Designing a Minibinder for Klebsiella NPr

A methionine projects from a helix of the Klebsiella phosphocarrier protein NPr, offering a flexible, nonpolar side chain to a binding partner. Beside it lie a loop serine and a hydrophobic patch bordered by arginine and lysine. A 64-residue minibinder meets this site with two helices. All structures here are computed, and every change in binding is a prediction, not a measurement.

Target sequence: MSYLQAYIRIRNPSGLHARPAAQLVKTVKALDFPVEIAHTRHPERFVNAGSLMKLLSLGVSRGDEIIVRLPAGKEVEMVNLQALINAGLGEYID

Starting binder: PSEEEIRKARFRRAYLKELGKQIRELIRLIEAFIAKGGTNPKLAQQIKDTIEIIELVFDELDAV

Modelled complex:
Amino acid sequence: MSYLQAYIRIRNPSGLHARPAAQLVKTVKALDFPVEIAHTRHPERFVNAGSLMKLLSLGVSRGDEIIVRLPAGKEVEMVNLQALINAGLGEYID
Amino acid sequence: PSEEEIRKARFRRAYLKELGKQIRELIRLIEAFIAKGGTNPKLAQQIKDTIEIIELVFDELDAV
């Protein structure tokens, strides 16, 4: 299966903790295709971004990068997802 | 116990720890909300967010 990938830096003050992670889960669950995420420290370990506990298990701190993976052909959805993450997933980040 | 049973028990323990953490946070937020007159919209939103997190963790735990 072909994938679309993007690297995104997490700027949330406490990283990808429960509150922003839950917003990401809600966004991903609204999509009709899978979204997977890995920490760049372990780029071979993708988890389903629809699972809050799996997202929390990545241990993403402020300033860390994640790899977001979507099916090929979902470029618009990737742009929207990057915008939501860069905006802080419901938290103030600047 | 099988390796699968050990793995399931470890996952359930992690989920229960997270639920406990969120429930303690919810109690703290409710106490702060009441202390400030029960009308602060930022605290109200934080309470709603914490409830949603609790529901997500519980649903994942229930789904096994």
């Amino acid at each position: 299966m072909s994938y679309l990938q993007a690297y995104i830096r997490i700027r949330n003050p406490s990283g990808l903790h429960a509150r922003p992670a839950a917003q990401l889960v809600k966004t991903v669950k609204a999509l009709d295709f899978p979204v997977e995420i890995a920490h760049t420290r372990h780029p071979e370990r993708f988890v389903n971004a629809g699972s809050l506990m799996k997202l929390l298990s990545l241990g993403v701190s402020r300033g860390d990068e994640i790899i977001v993976r979507l099916p090929a052909g979902k470029e618009v959805e990737m742009v929207n997802l990057q915008a939501l993450i860069n905006a802080g997933l419901g938290e103030y980040i600047d | 116990p099988s390796e699968e049973e050990i793995r399931k028990a470890r996952f359930r323990r992690a989920y229960l720890k997270e639920l406990g953490k969120q429930i303690r946070e919810l109690i703290r937020l409710i106490e702060a909300f009441i202390a400030k007159g029960g009308t602060n919209p930022k605290l109200a939103q934080q309470i709603k967010d914490t409830i949603e997190i609790i529901e997500l963790v519980f649903d994942e735990l229930d789904a096994v």

Initially, Tyr15 and Glu18 of the binder's first helix rest against that methionine, target Met53. On the second helix, Ile53, Leu56 and Val57 cover the hydrophobic patch, Asp49 and Glu52 pair with target Arg19 and Lys26, and Glu60 reaches target Ser51. Each variant is made from, and compared with, the working design, meaning the best so far.

1. E52Y and E60T replace two glutamates on the second helix, and predicted affinity falls sharply. Binder Glu52 forms a salt bridge with target Lys26, while Glu60 hydrogen-bonds to target Ser51 and the backbone of target Leu52 and Met53. The variant cannot be placed reliably on NPr, so its contacts are unknown, and the loss cannot be assigned to either mutation.

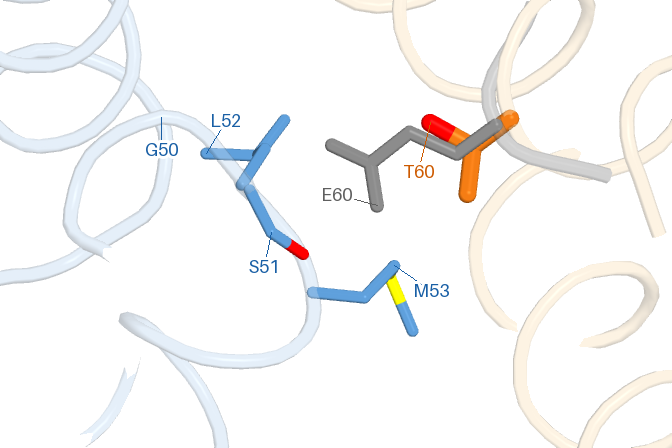
E60T overlaid on the earlier design's pose near target Ser51, Leu52 and Met53, with the old side chain gray, the new one orange and target residues blue. Here and below, any dashes link polar atoms that lie close in one sampled model; the text follows the consensus of the predictions, so the two can differ.

2. E60Y alone is predicted to be strongly deleterious. Again no dependable binding geometry emerges. A carboxylate can accept several hydrogen bonds at once from a serine hydroxyl and backbone amides, an arrangement that a bulky phenol probably cannot reproduce.

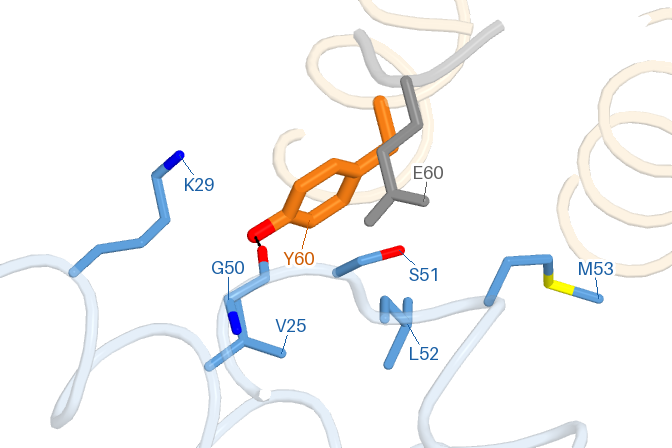
E60Y with target Val25, Lys29 and Gly50 through Met53.

3. With Y15A, on the first helix, predicted affinity rises greatly. Alanine still touches target Met53, as tyrosine does, and binder Phe11 now reaches that methionine too, although binder Glu60 stops packing against target Leu52. Removing the ring plausibly lets the helix settle around Met53. This variant becomes the working design.

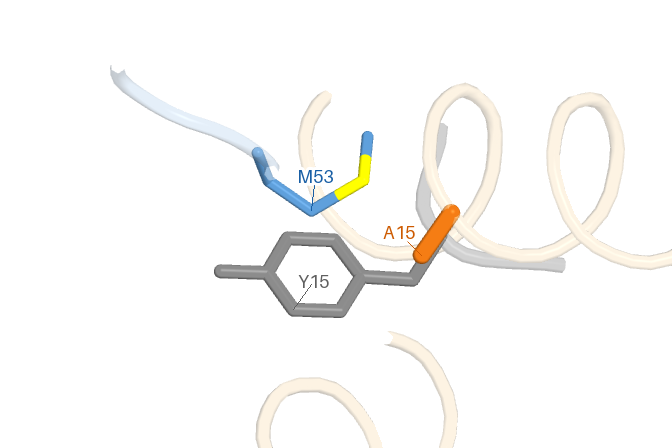
Y15A beside target Met53.

4. The E60M variant is predicted to bind far more weakly. Methionine has roughly the reach of glutamate but lacks the oxygens that engage target Ser51 and the adjoining backbone. Its placement is uncertain, and length alone appears insufficient here.

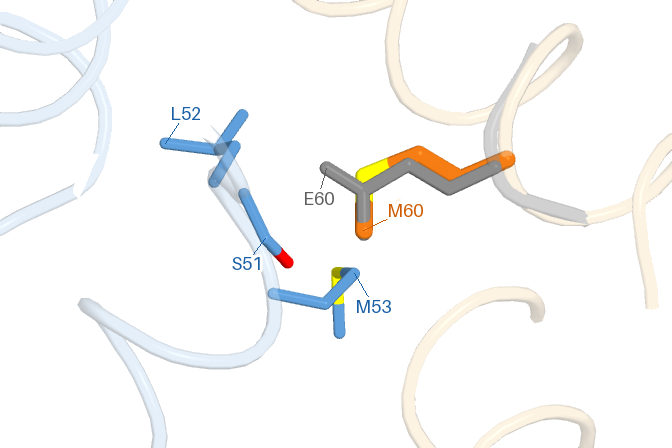
E60M overlaid on the earlier design's pose, with target Ser51, Leu52 and Met53.

5. D49V, on the second helix, is predicted to be neutral. The salt bridge to target Arg19 gives way to packing against the same residue. Arginine has a hydrocarbon stem as well as a charged tip, so one interaction may compensate for the other. The working design keeps Asp49.

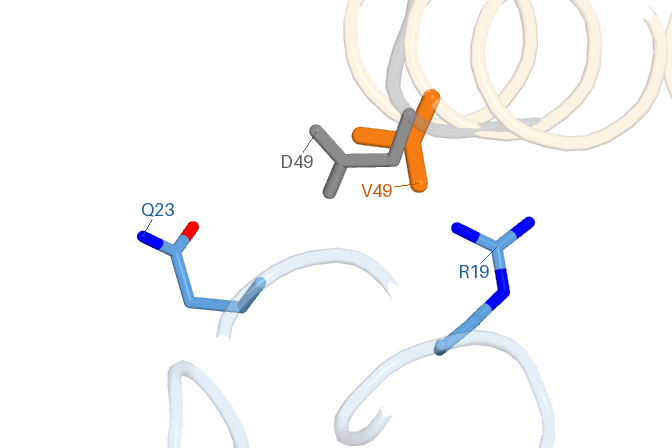
D49V with target Arg19 and Gln23.

6. A15F is computed to be highly unfavorable. Phenylalanine contacts target Met53, but binder Phe11 loses its hold there and binder Glu60 again packs against target Leu52. This reverses the changes of variant 3, suggesting that the difficulty with tyrosine lies in its ring more than its hydroxyl.

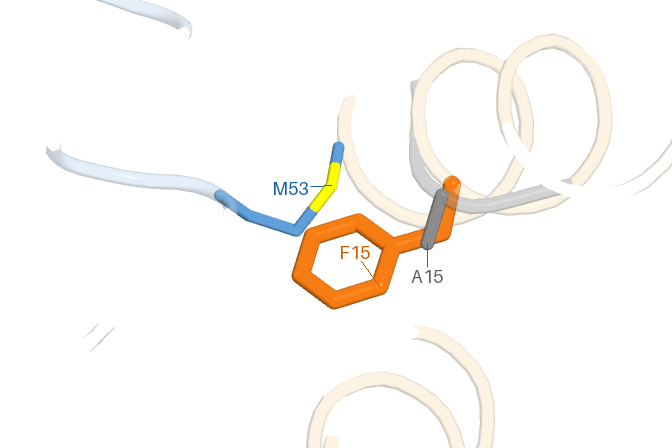
A15F beside target Met53.

7. With E60I, predicted affinity decreases steeply. The modelled complex is too uncertain to assign contacts. Branched, nonpolar isoleucine cannot replace the glutamate's hydrogen bonds, and would presumably leave the donors around target Ser51 without a partner.

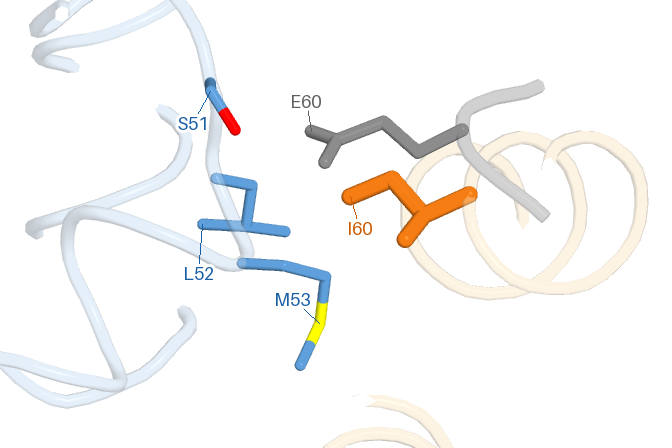
E60I with target Ser51, Leu52 and Met53.

8. E60D shortens the same side chain by one methylene, and predicted affinity increases. Aspartate preserves the hydrogen bonds to target Ser51 and the backbone of target Leu52 and Met53. Elsewhere, binder Asp59 gains a salt bridge to target Lys29, while binder Ile53 loses contact with target Ala22. The shorter acid may draw this end of the helix closer to NPr. The mutation is carried forward.

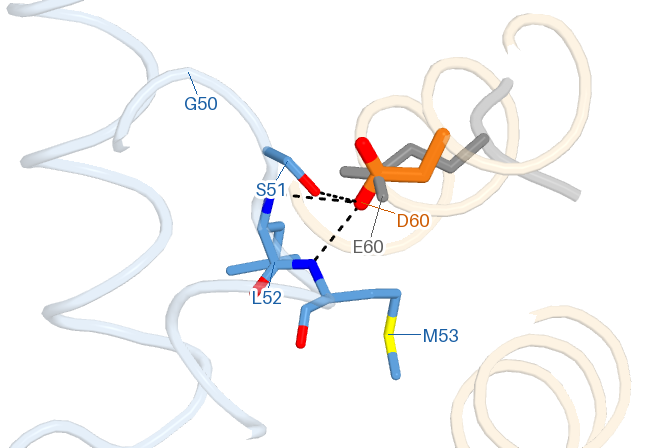
E60D with target Gly50, Ser51, Leu52 and Met53.

9. A14F and I53L, one on each helix, are together predicted to be deleterious. Binder Ala14 only grazes target Met53, whereas Phe14 lies against target Met53, Leu56 and Ser57. Leucine at binder position 53 keeps target Ala18 but exchanges Arg19 for Ala22 and Leu52. The broader contact does not explain the decline, and neither mutation is tested alone.

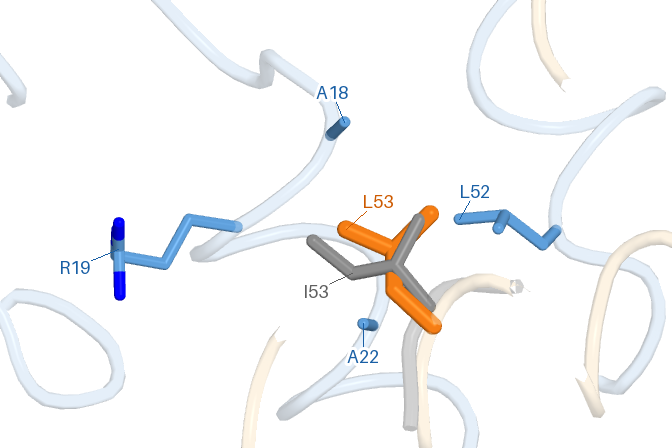
I53L with target Ala18, Arg19, Ala22 and Leu52.

10. L56K, on the second helix, makes predicted affinity fall markedly. Binder Leu56 sits among target Ala22, Val25, Lys29 and Leu52. Lysine occupies much the same place, touching Lys26 instead of Lys29, and the salt bridge from binder Glu52 to target Lys26 disappears. Placing a positive charge on nonpolar surface, next to the target's lysines, is probably costly.

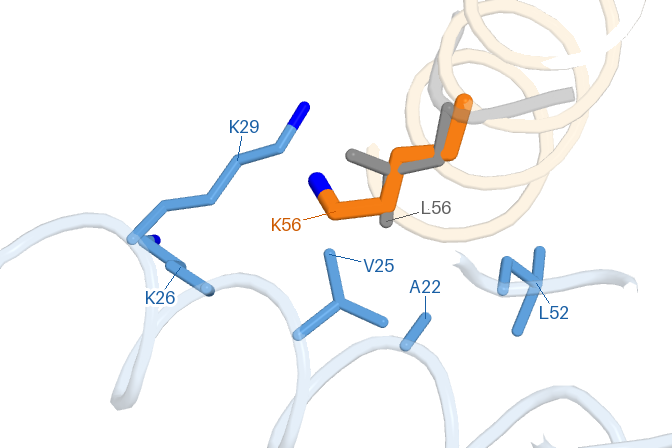
L56K with target Ala22, Val25, Lys26, Lys29 and Leu52.

11. The variant combining L56K with V57I is predicted to bind much more weakly. The lysine again lies on target Ala22, Val25 and Leu52. Binder Val57 packs against target Met53, but isoleucine only brushes it and target Leu52. Since L56K alone produces a large predicted loss, this shows only that V57I does not rescue it.

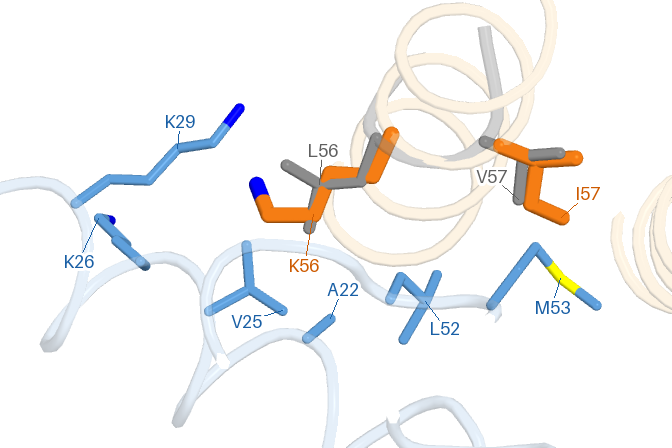
L56K and V57I with target Ala22, Val25, Leu52 and Met53.

12. A9R, on the first helix, leaves predicted affinity essentially unchanged. Neither side chain makes lasting contact with NPr, which probably explains the tolerance. Binder Glu52 picks up some packing against target Lys26, but the mutation is not retained.

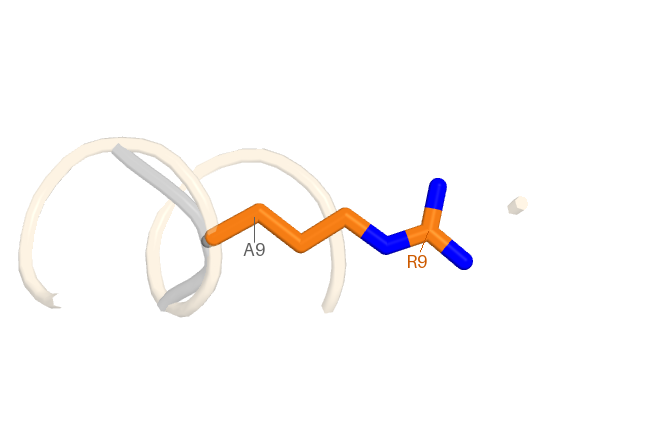
A9R, with no target residue near enough to be drawn.

13. A15N is computed to be very unfavorable. Asparagine, like alanine, touches target Met53, but the salt bridge between binder Asp59 and target Lys29 is lost. The amide may be both too large and too polar for the space beside the methionine, shifting the binder enough to disturb the other helix.

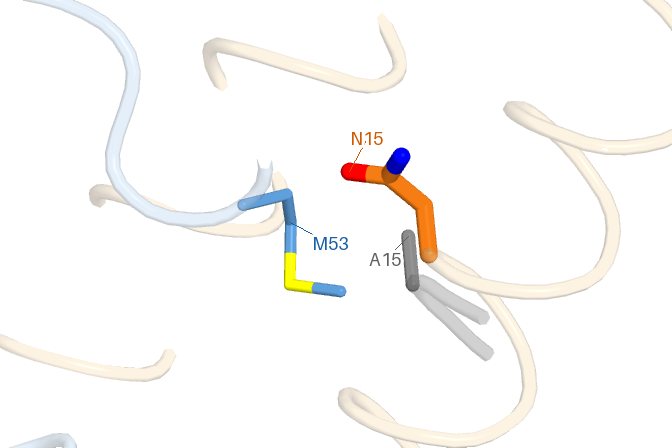
A15N beside target Met53.

14. With L56W, predicted affinity decreases greatly. Tryptophan retains the leucine's partners and adds target Lys26. However, binder Ile53 shifts from target Arg19 to Ala22, and binder Asp59 loses its salt bridge to target Lys29. The indole seems too large to fit without displacing its neighbors, so hydrophobicity alone does not suffice.

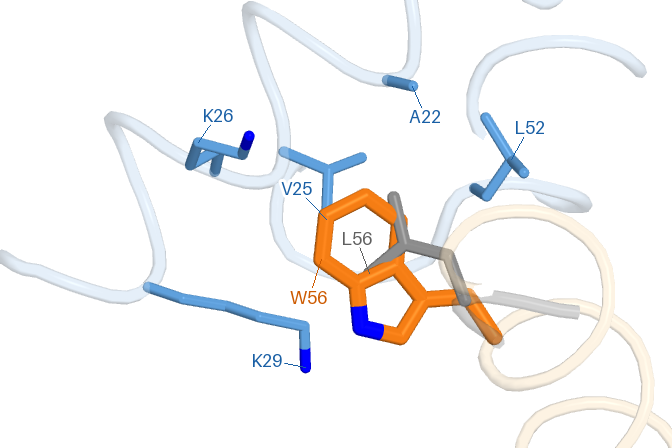
L56W with target Ala22, Val25, Lys26, Lys29 and Leu52.

15. The pair A15S and E52L is predicted to be neutral. Serine makes only marginal contact with target Met53, while leucine trades the salt bridge to target Lys26 for packing against Ala22 and Lys26. Binder Asp49 adds packing against target Arg19, and binder Glu18 loses touch with target Leu56. The mutations may each be harmless or may cancel, and the working design stays as it is.

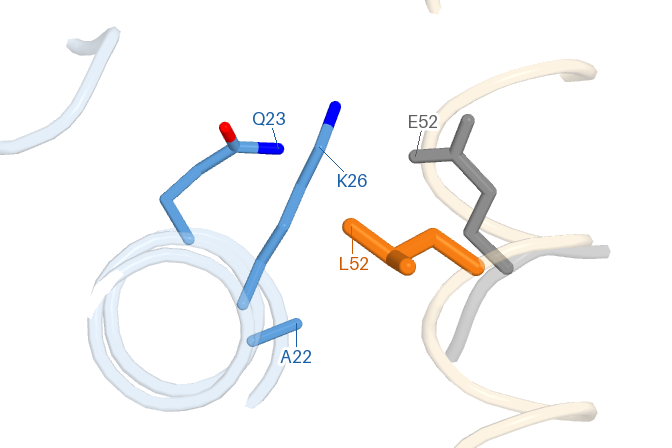
E52L with target Ala22, Gln23 and Lys26.

16. With E18F and E52L together, the binder is predicted to bind more tightly. Phe18 covers target Met53 and Leu56, as the glutamate does, but a ring should suit these nonpolar partners better than a charge. Binder Leu52 again meets target Ala22 and Lys26, and binder Asp59 adds packing against target Lys29. Comparison with variant 15 hints at a contribution from E18F, although neither mutation is isolated. Both enter the working design.

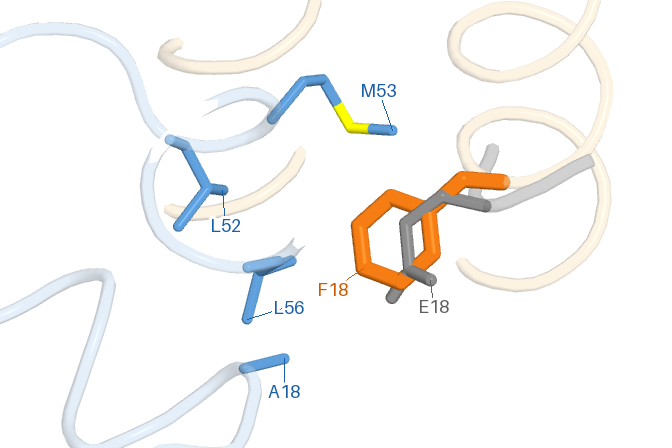
E18F with target Ala18, Leu52, Met53 and Leu56.

17. E55K reverses a charge on the second helix, and predicted affinity holds about level. Neither glutamate nor lysine engages NPr consistently, so the charge here appears to matter little. Binder Glu55 remains.

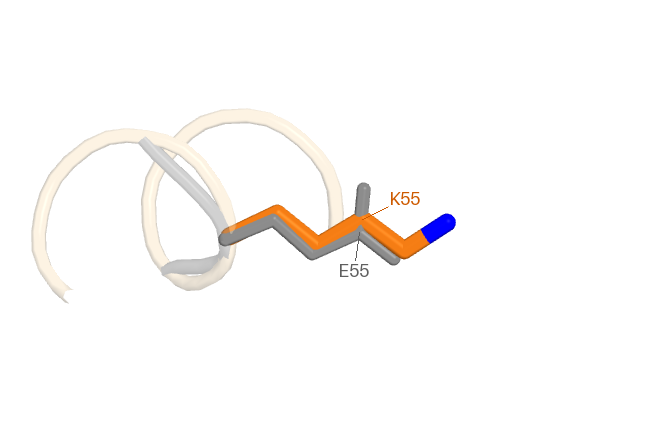
E55K, with no target residue close enough to show.

18. F11L with A15L, both on the first helix, is computed to be unfavorable. Binder Phe11 lies against target Met53 and Lys54, whereas Leu11 scarcely reaches Met53. Binder Leu15 maintains contact with the methionine, but binder Asp60 no longer packs against it. Lost aromatic coverage, crowding at position 15, or both could be responsible.

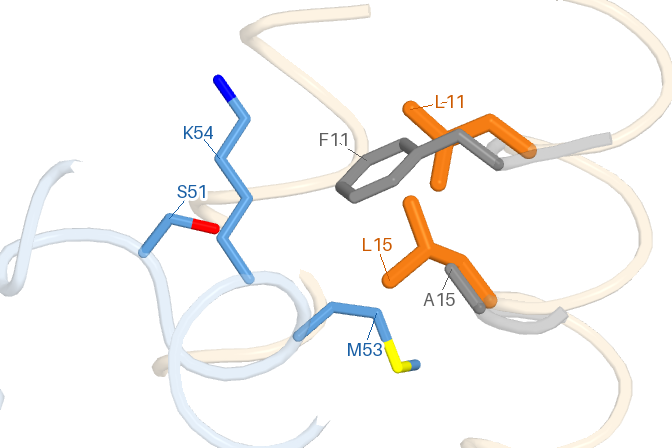
F11L and A15L with target Ser51, Met53 and Lys54.

19. I53D is predicted to be severely deleterious. Binder Ile53 rests on target Ala18, Arg19 and Leu52, while aspartate makes only glancing contacts. The salt bridge from binder Asp49 to target Arg19 also goes, as does the packing of binder Leu52 on target Ala22 and binder Asp59 on target Lys29. Despite the basic residues nearby, this position appears to need a nonpolar side chain.

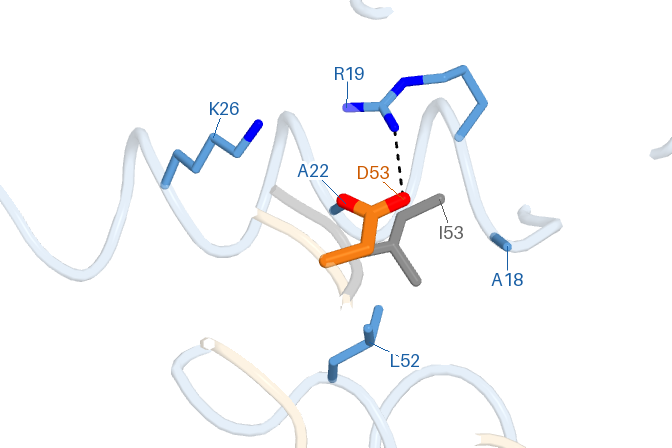
I53D with target Ala18, Arg19, Ala22, Lys26 and Leu52.

The best design overall is variant 16, which carries Y15A, E18F, E52L and E60D. It is predicted to bind far more tightly than the starting binder, and its interface is modelled with confidence.

Final binder: PSEEEIRKARFRRAALKFLGKQIRELIRLIEAFIAKGGTNPKLAQQIKDTILIIELVFDDLDAV

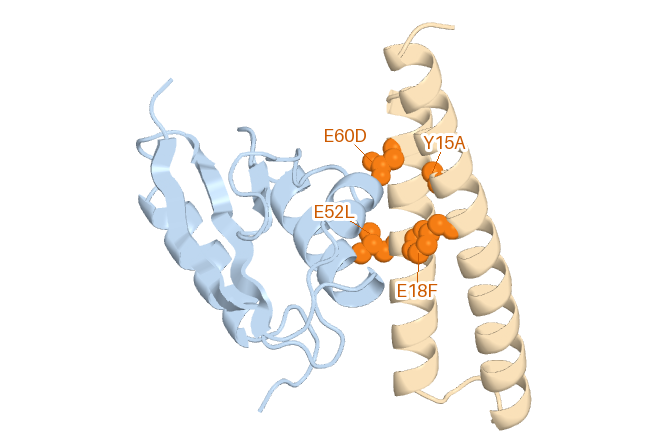
The final complex, with NPr pale blue, the binder pale orange and the side chains that differ from the start as orange spheres.

Against NPr, the predictions favor a binder that surrounds target Met53 without crowding it: a small alanine at binder position 15, flanked by aromatic rings at 11 and 18. On the second helix, they favor medium-sized aliphatic residues, Ile53 and Leu56, over the hydrophobic patch, and a carboxylate at 60, preferably aspartate, to accept hydrogen bonds from target Ser51 and the neighboring backbone.

At the rim, binder Asp49 and Asp59 pair with target Arg19 and Lys29, although nonpolar packing appears able to replace a salt bridge at binder positions 49 and 52. The binder changes that the predictions most disfavor are a ring or amide at 15, an acid at 53, a positive charge or bulky ring at 56, and loss of the carboxylate at 60.